The surface this antibody covers is mostly beta sheet, with a stretch of helix alongside, and it mixes aromatic and aliphatic side chains with acidic and basic ones. It belongs to a DUF3662 domain-containing protein from Acanthopleuribacteraceae. All structures and binding changes here are computed, variant by variant, and none is measured.

Target sequence: MFARFSKKPITIKELSEQVVRQVKRNAQTLMHRQVYYRYIEVFLSEADFEYWLPFRDQLIEQLKQELSRQIMNKDEPYQPVLDIFRAENNKTHISGGF

Starting antibody Fv: VH: QVQLQQSGSEMARPGASVKLPCKASGDDFTRTEMHWVKQRHGHGPEWIGNIYPRYGFTNYAEKFKNKVTLTVDRSSRTVYMHLSRLTSEDSAVYYCTRNRRYKGLAYWGQGTSLTVSS VL: DILMTQTPLSLPVSLGDQASISCRSSQNLLNADGNNMLEWYLQRPGQSPKLLIYKASNRASGVPDRFSGSGSGTDFTLKISRVEAEDLGIYYCFQTKFIIPTFGGGTKLEIK

Computed backbone of the complex, before any changes:
């Protein structure tokens, strides 16, 4: 064991909370409806990325399920495209676009 | 170095359609948006729309929603702007442009001059 | 759509003067991350627009330090401390906070 792994990997709960918060914070009103990100890019620290890499598809699916649960659209469930990347600055952060 | 290559001049008749290319070279084509801007002679620029080459998502200003369609060919690193039902009011210079991360529209094509006349 | 109002429409100057150009947005441009999403562009005759300032106050790469941007929320200013000949042209503000970004109407900087 190398001393470089002194911190537990980010949990799905922690990451979901960050993703949901970022999506809600950036929501916009267009005409008479709320508009949320159509794509979401999750940037993980190197350690978190390496930990989650074998479970990438499962992580994506669980993040999308939690987004659908917490983001209410009037007509249909919220189903953005969600991808996971290594953060160049080694700091977990969430980006997206409309 | 990022470069955006556009055709120089295009001519079309009223009622026709035209397809304007914007070819990107340089860094990762799919990581930033491609935007299009219309500028009629003697007027200020108007934002038309954008496309996310990685995902294919588009946004259009209301004025252009029924005039313009943006598409991408990822293999040729080219975004196309399709203009339909041309009128003389579509005669303008059309720029493609893209940002450098979160730092504004840093890269501009030289513009395509479209002339619509009988 | 977000209205961007620039004043003055035309700004006659002598070389070496200080110039000040105003842009007002119909809505607040401060985003959730704490950035004012306002950009400034210069368009010289026959050329593509050139990015000068992003996020209200940051100079783009290669832009001389005589250009400075300031302001917050709805009111923004571009200043040129000592106007040079290459600074002549039309200046545009541009908001990118909203899904549909919009340009201002322009301010022409020209010789007296």
């Amino acid at each position: 064991m190398f001393a470089r792994f002194s911190k537990k990997p980010i949990t799905i709960k922690e990451l979901s909370e960050q993703v949901v918060r970022q999506v809600k914070r950036n929501a916009q009103t267009l005409m008479h409806r709320q508009v949320y990100y159509r794509y979401i890019e999750v940037f993980l620290s190197e350690a978190d990325f390496e930990y989650w890499l074998p479970f990438r598809d499962q992580l994506i699916e669980q993040l999308k399920q939690e987004l659908s649960r917490q983001i209410m659209n009037k007509d249909e469930p919220y189903q953005p495209v969600l991808d996971i990347f290594r953060a160049e600055n080694n700091k977990t952060h969430i980006s997206g676009g409309f | 170095q990022v470069q955006l290559q556009q055709s120089g001049s295009e001519m079309a008749r009223p009622g026709a359609s035209v397809k304007l290319p914007c070819k990107a070279s340089g860094d990762d084509f799919t990581r930033t948006e491609m935007h299009w801007v219309k500028q009629r002679h003697g007027h200020g620029p108007e934002w038309i729309g954008n496309i996310y080459p990685r995902y294919g998502f588009t946004n259009y200003a209301e004025k252009f929603k029924n005039k313009v369609t943006l598409t991408v060919d990822r293999s040729s690193r080219t975004v196309y702007m399709h203009l339909s039902r041309l009128t003389s009011e579509d005669s303008a210079v059309y720029y493609c442009t893209r940002n450098r991360r979160y730092k504004g529209l840093a890269y501009w094509g030289q513009g395509t001059s479209l002339t619509v006349s009988s | 759509d977000i209205l961007m109002t620039q004043t003055p429409l035309s700004l006659p100057v002598s070389l070496g003067d200080q110039a000040s150009i105003s842009c007002r947005s119909s809505q607040n441009l401060l985003n959730a991350d704490g950035n004012n999403m306002l950009e400034w562009y210069l368009q010289r005759p026959g050329q593509s627009p050139k990015l000068l300032i992003y996020k209200a106050s940051n100079r783009a790469s290669g832009v001389p330090d005589r250009f400075s941007g300031s302001g917050s929320g709805t009111d923004f200013t571009l200043k040129i401390s000592r106007v040079e000949a290459e600074d002549l042209g039309i200046y545009y503000c541009f908001q990118t906070k909203f899904i549909i970004p919009t340009f201002g109407g322009g301010t022409k900087l020209e010789i007296k």

Binder residues carry H: for the heavy chain or L: for the light, and target residues have no prefix. Numbering is sequential along each chain.

At the start, the second heavy-chain loop, CDR-H2, lies across the target's Arg38, Tyr39, Glu41, Val81, Asp83 and Phe85. CDR-L1 meets Arg25 on the helix, while CDR-L3 reaches Gln28, Val35 and Phe98. Each round edits the best design so far, called the baseline, and is judged against it.

Round 1. If we introduce L:F98V and L:I99T, does binding go down?

Prediction: Yes, it drops sharply. In CDR-L3, L:Phe98 only grazes Gln28, but L:Ile99 nestles against the target's Gln28, Val35 and Phe98 and makes a backbone hydrogen bond to Gln28. The variant has no reliable docked structure. Smaller side chains may leave this patch poorly covered, though the two substitutions cannot be judged separately.

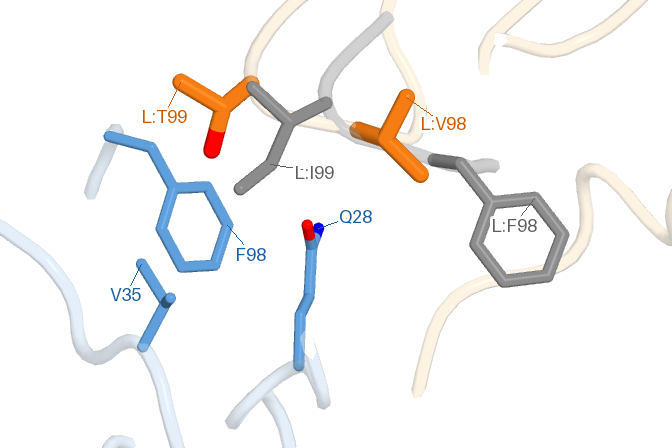
L:F98V and L:I99T beside the target's Gln28, Val35 and Phe98, with old side chains gray, new ones orange and target residues blue. These views use one predicted model apiece and draw its polar contacts as dashes; the description keeps to bonds found in a majority of the models.

Round 2. Do H:R31S and H:R101K reduce affinity for the target?

Prediction: No, affinity seems steady. In CDR-H1, serine gives up the contact H:Arg31 makes with Phe85. In CDR-H3, lysine brushes Phe43 where arginine brushed Glu88. H:Arg54 also switches its salt bridge from Asp83 to Glu41. Neither replaced arginine looks essential here, and the baseline stays.

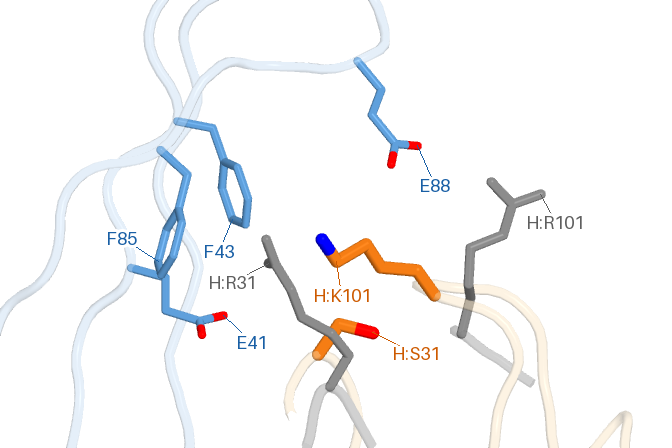
H:R31S and H:R101K with the target's Glu41, Phe43, Phe85 and Glu88.

Round 3. Would a variant with H:Y55W and L:F98I outcompete the baseline?

Prediction: No, plausibly it would lose. H:Tyr55 in CDR-H2 rests against Tyr39, Glu41 and Val81 and hydrogen-bonds to Glu41 and Asp83. Tryptophan keeps only Tyr39 and Val81. Since L:Ile98 skims Gln28 just as phenylalanine does, the missing tyrosine hydroxyl is a likely explanation, although this pair does not isolate it.

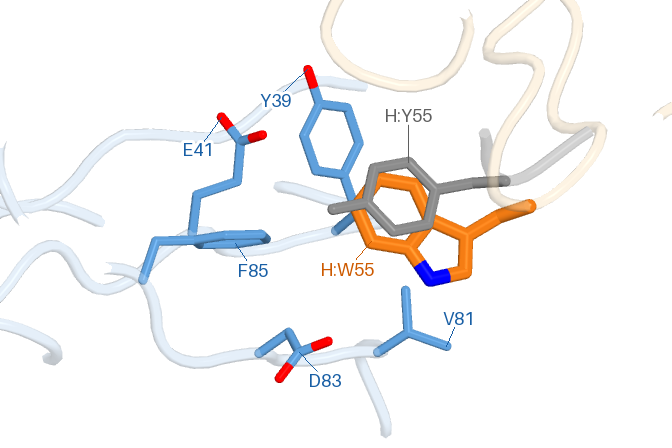
H:Y55W among the target's Tyr39, Glu41, Val81 and Asp83.

Round 4. What does L:F98Y do to affinity?

Prediction: It leaves it about unchanged. Either ring at this CDR-L3 position makes only glancing contact with Gln28, so the added hydroxyl appears to have little to do. Elsewhere, H:Arg31 gains a salt bridge to Glu88 without evident benefit.

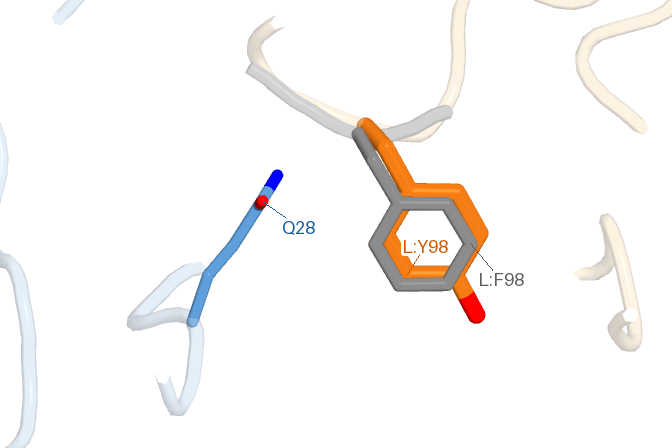
L:F98Y next to the target's Gln28.

Round 5. With H:R31E and H:F57V in place, does binding go down?

Prediction: Yes, it falls a long way. In the baseline, H:Arg31 leans on Phe85, and H:Phe57 in CDR-H2 fits against Arg38, Tyr39 and Val81. The variant cannot be placed on the target with confidence. Valine may be too small to replace the ring, glutamate may be unwelcome near the target's acids, or both.

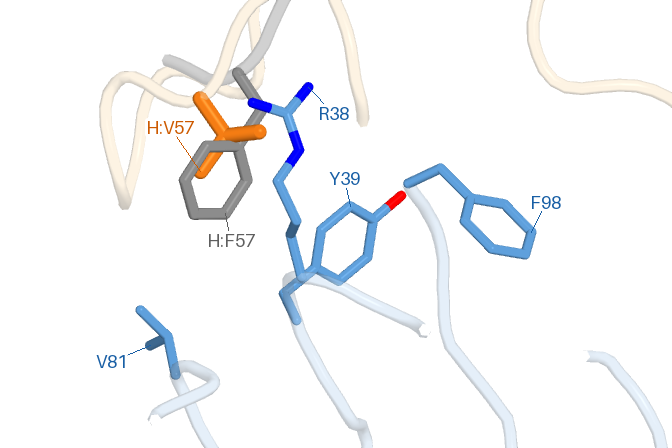
H:F57V with the target's Arg38, Tyr39, Val81 and Phe98.

Round 6. Does H:R54Y reduce affinity?

Prediction: Yes, affinity seems to decrease. H:Arg54 in CDR-H2 forms a salt bridge with Asp83 and lies against Phe85. Tyrosine does neither and scarcely reaches Asp83. A flexible, positive side chain probably suits this acidic and aromatic corner better than a rigid, neutral ring.

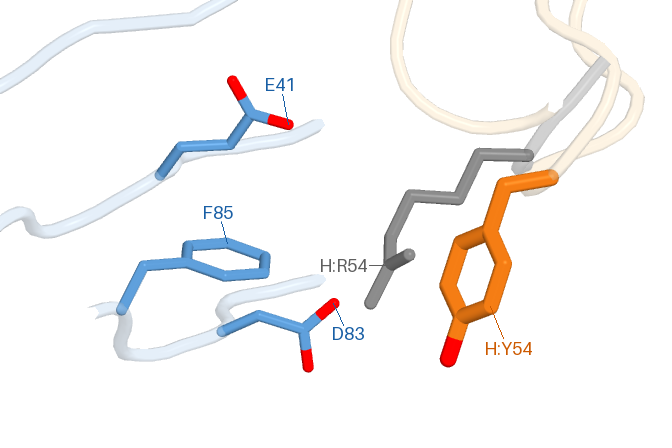
H:R54Y near the target's Glu41, Asp83 and Phe85.

Round 7. Would the L:I99K variant outcompete the baseline?

Prediction: No, it would probably lose. Lysine preserves the backbone hydrogen bond to Gln28 and the contact with the target's Phe98, but loses isoleucine's packing against Gln28 and Val35. A branched hydrocarbon seems to fill this spot better than a long chain with a charged tip.

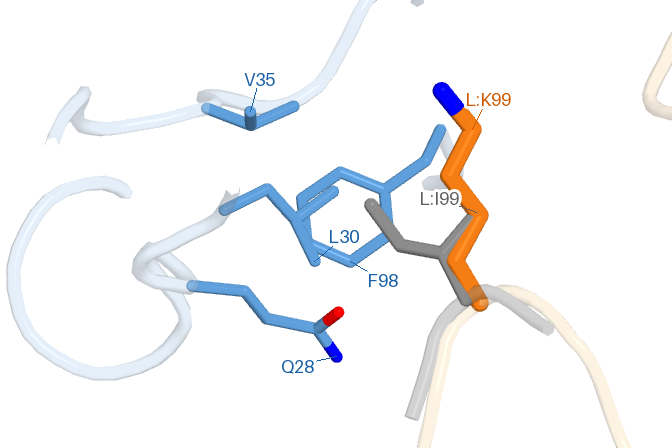
L:I99K among the target's Gln28, Leu30, Val35 and Phe98.

Round 8. What does L:K97I do to affinity?

Prediction: It lowers it. This CDR-L3 residue hydrogen-bonds to Gln28 through the backbone, and isoleucine keeps that bond. Nearby L:Ile99 loses touch with Val35, while H:Tyr55 gains packing against Asp83. Branching close to the backbone may nudge the loop, but the contacts do not settle the cause.

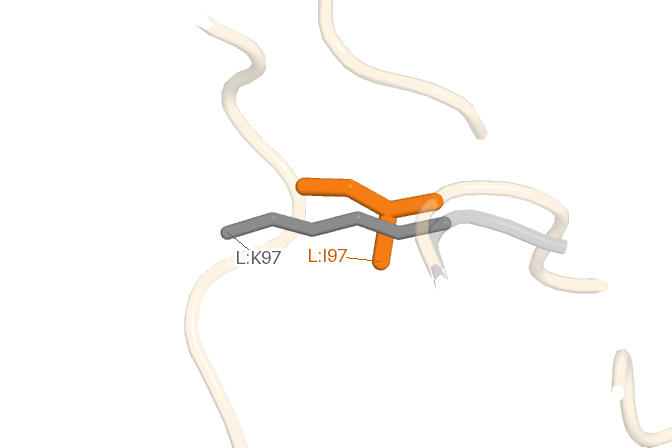
L:K97I, with no target residue close enough to draw.

Round 9. If we introduce H:Y55L and L:I99T, does binding go down?

Prediction: Yes, it drops steeply. No dependable structure of the complex emerges, so the explanation rests on chemistry. Leucine cannot reproduce the hydrogen bonds from H:Tyr55 to Glu41 and Asp83, and threonine offers less nonpolar surface than L:Ile99 to the target's Val35 and Phe98. Either substitution, or both, could be responsible.

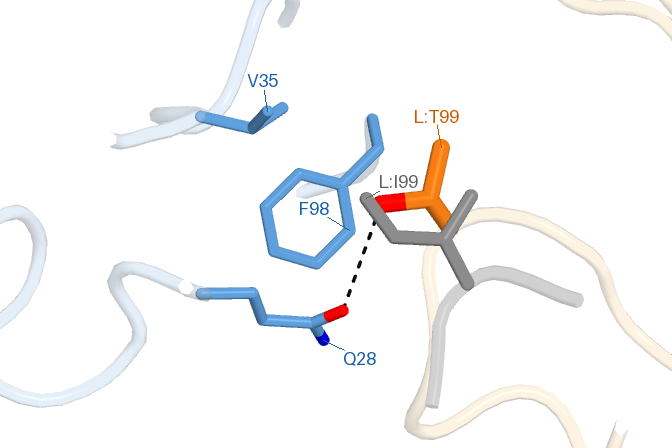
L:I99T beside the target's Gln28, Val35 and Phe98.

Round 10. Does L:K97H reduce affinity?

Prediction: No, it seems to hold. Histidine keeps the backbone bond to Gln28, and H:Asn59 picks up a hydrogen bond to the backbone of the target's Phe98. Taken with round 8, this suggests that the position accepts another polar residue more readily than a branched, greasy one. The starting design remains the baseline.

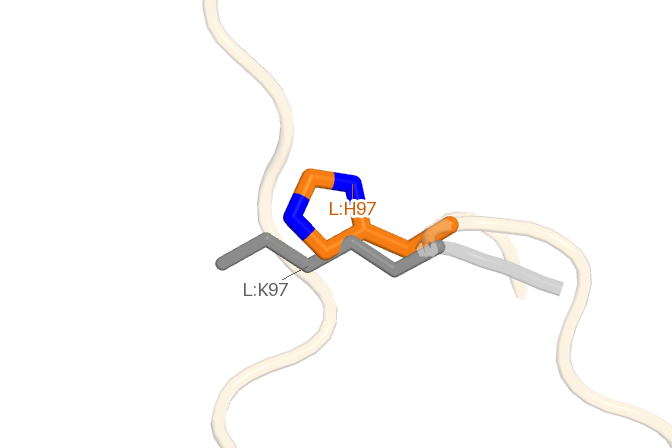
L:K97H, with no target residue within drawing range.

Round 11. Would the H:R101K variant outcompete the baseline?

Prediction: Plausibly not; they look evenly matched. H:Arg101 makes only marginal contact with Glu88, and lysine finds no consistent partner. The swap keeps the charge and has little to disturb. It also implies that H:R31S was close to neutral in round 2.

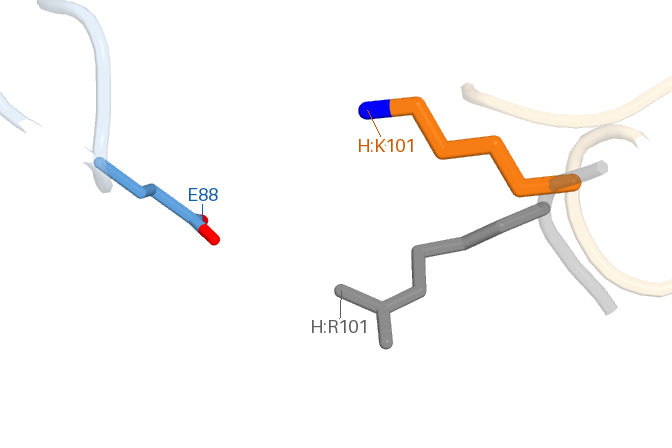
H:R101K near the target's Glu88.

Round 12. What does H:Y52R do to affinity?

Prediction: It raises it. H:Tyr52 in CDR-H2 simply rests against Tyr39. Arginine keeps that packing, adds a hydrogen bond to Tyr39 and forms a salt bridge with Glu41. H:Asn59 also bonds to the backbone of the target's Phe98. Arginine's flat, charged end seems well matched to an aromatic ring with an acid beside it. H:Y52R joins the baseline.

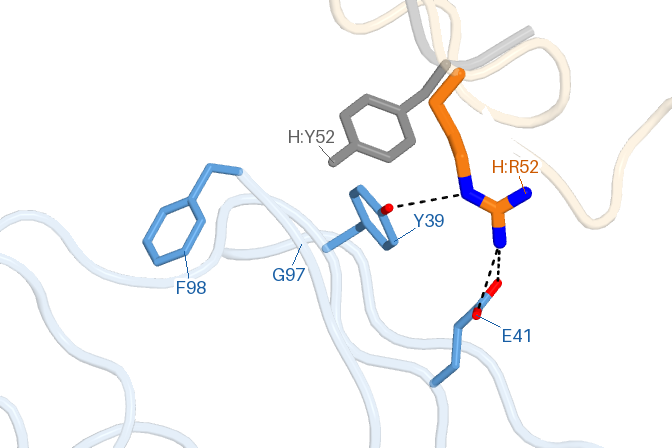
H:Y52R with the target's Tyr39, Glu41, Gly97 and Phe98.

Round 13. If we introduce H:R52Y and H:R100E, does binding go down?

Prediction: No, it holds steady. The restored tyrosine lacks arginine's salt bridge and its hydrogen bond to Tyr39, but now sits against both Tyr39 and Glu41 and hydrogen-bonds to the latter. Neither H:Arg100 nor H:Glu100, in CDR-H3, has a lasting target contact. H:Tyr102 gains a hydrogen bond to His93, while H:Arg54 loses its bridge to Asp83 and H:Asn59 its bond to Phe98.

This variant amounts to the starting design plus H:R100E, so the tie suggests that glutamate helps indirectly. The baseline keeps H:Arg52 and H:Arg100.

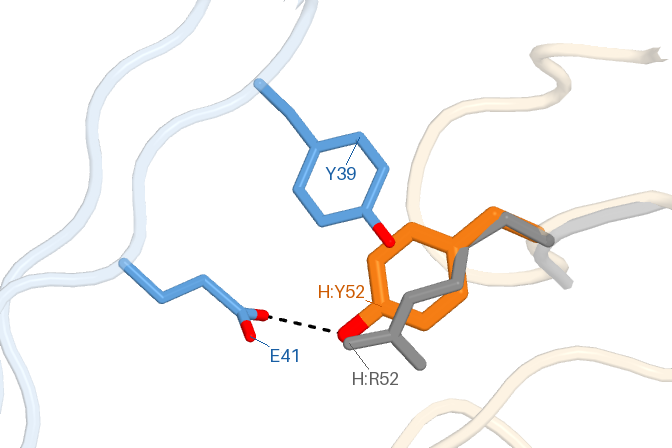
H:R52Y beside the target's Tyr39 and Glu41.

Round 14. Do H:Y55R and H:T58Q reduce affinity?

Prediction: Yes, it seems to decrease greatly. H:Arg55 still touches Tyr39 and Val81 and forms a salt bridge with Asp83, but tyrosine's contacts with Glu41 disappear. The hydrogen bond to Tyr39 passes from H:Arg52 to H:Arg54, while H:Gln58 retains threonine's backbone bond to Arg38. Crowding another arginine into CDR-H2 may upset its polar network, though H:T58Q could contribute too.

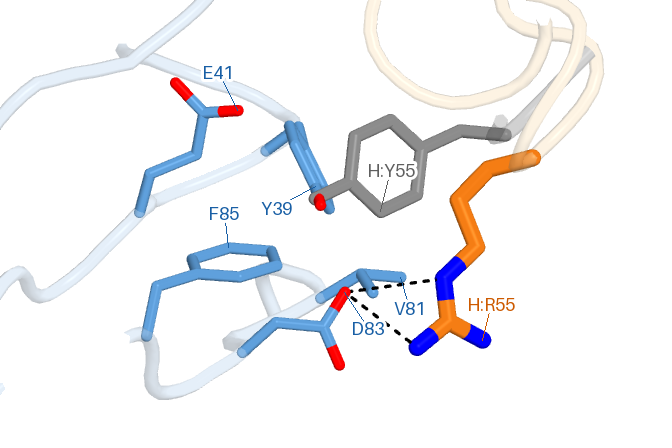
H:Y55R among the target's Tyr39, Glu41, Val81 and Asp83.

Round 15. Would a variant with H:E33N and H:R100E outcompete the baseline?

Prediction: Yes, plausibly it would. H:Glu33 in CDR-H1 hydrogen-bonds to Tyr39, which asparagine only brushes, and the residue at H:100 again makes no sustained contact. As in round 13, H:Tyr102 gains a bond to His93 and H:Arg54 loses its bridge to Asp83.

These exchanges do not clearly explain the gain. Removing a negative charge near an acidic surface may help, and H:Glu100 may reposition CDR-H3. Both substitutions enter the baseline, their separate shares unknown.

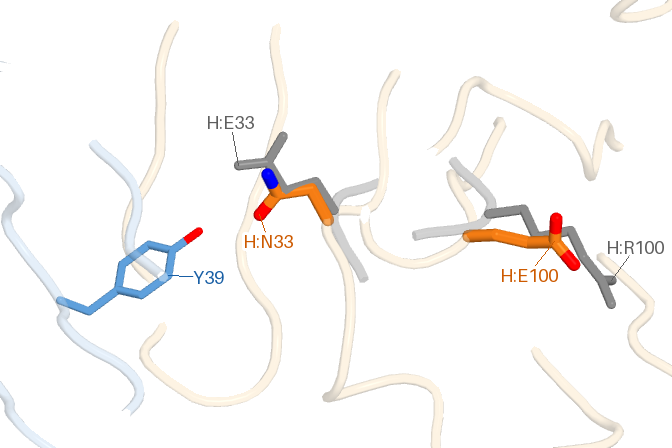
H:E33N and H:R100E with the target's Tyr39.

Round 16. What do H:R52F and H:R101Y do to affinity?

Prediction: They lower it severely. In this baseline, both H:Arg52 and H:Arg101 form salt bridges with Glu41, and both bridges vanish. H:Phe52 retains only the packing against Tyr39, while H:Tyr101 keeps arginine's contact with Phe43 and hydrogen-bonds to Glu41. H:Tyr55 also loses packing against Glu41 and Asp83. H:Arg54 pairs with Glu41 instead, apparently without making up the difference.

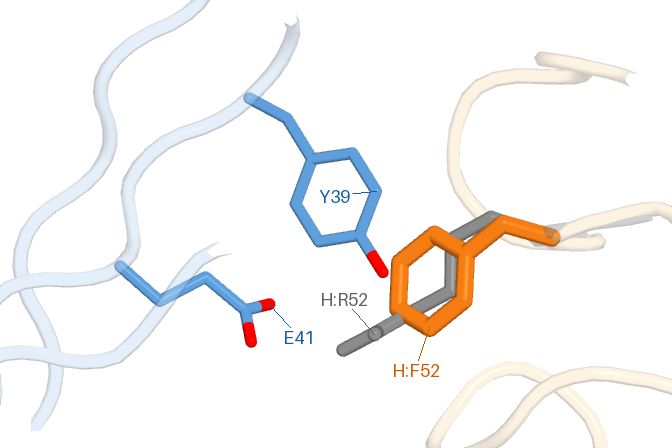
H:R52F next to the target's Tyr39 and Glu41.

Round 17. With H:F57D in place, does binding go down?

Prediction: Yes, it plunges. Aspartate trades the ring's snug fit against Arg38, Tyr39 and Val81 for a salt bridge and a backbone hydrogen bond to Arg38. The antibody shifts on the target. New contacts appear, including a bridge from H:Arg31 to Asp83, but H:Arg52 loses its polar links to Tyr39 and Glu41, and H:Arg54 leaves Phe85. The ring probably holds the loop in position in a way a charge pair cannot.

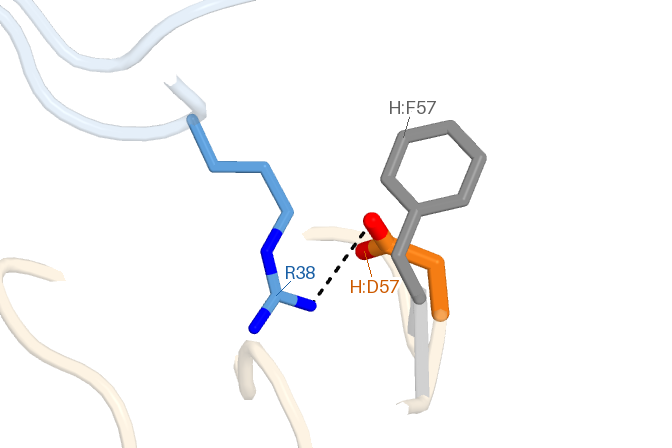
H:F57D near the target's Arg38, with the old binder overlaid on the new pose.

Round 18. Does H:R52F alone reduce affinity?

Prediction: Yes, affinity seems to decrease. Phenylalanine stays against Tyr39 but can neither hydrogen-bond to it nor pair with Glu41. H:Tyr55 loses its hold on Glu41 as well, although H:Arg54 gains a bridge there. The predicted loss is smaller than in round 16, suggesting that H:R101Y added to the damage in that pair.

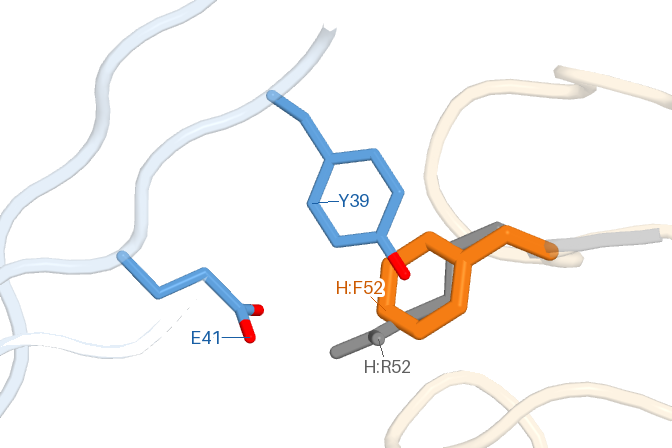
H:R52F with the target's Tyr39 and Glu41.

The best design overall comes from round 15 and carries H:E33N, H:Y52R and H:R100E, with the light chain unchanged. It is predicted to bind far better than the start, and its interface is modelled with confidence.

Final sequence: VH: QVQLQQSGSEMARPGASVKLPCKASGDDFTRTNMHWVKQRHGHGPEWIGNIRPRYGFTNYAEKFKNKVTLTVDRSSRTVYMHLSRLTSEDSAVYYCTRNERYKGLAYWGQGTSLTVSS VL: DILMTQTPLSLPVSLGDQASISCRSSQNLLNADGNNMLEWYLQRPGQSPKLLIYKASNRASGVPDRFSGSGSGTDFTLKISRVEAEDLGIYYCFQTKFIIPTFGGGTKLEIK

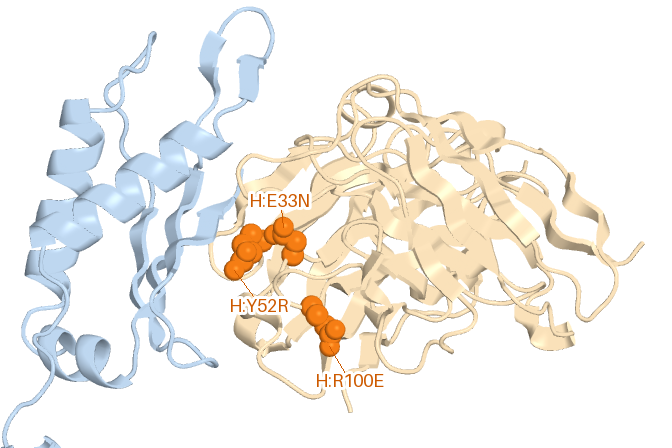
The final complex, with the target pale blue, the binder pale orange and side chains that differ from the start as orange spheres.

For this target, the predictions favor a binder that surrounds Glu41 with polar partners while covering Tyr39 and Val81. CDR-H2 does much of that work, with arginine at H:52 for Tyr39 and Glu41, tyrosine at H:55 for both packing and hydrogen bonds to the acids, and phenylalanine at H:57. Arginine is preferred to tyrosine at H:54, beside Phe85, although its bridge to Asp83 appears dispensable. H:Asn33 and H:Glu100 are favored together, and in their company H:Arg101 reaches Glu41 and H:Tyr102 reaches His93.

On the light chain, the predictions favor a branched hydrophobic residue at L:99 and lysine or histidine at L:97, while L:98 accepts phenylalanine or tyrosine. They argue against isoleucine at L:97, a purely nonpolar ring at H:52, and exchanging close packing for charge at H:57 or L:99, even where a new salt bridge is on offer.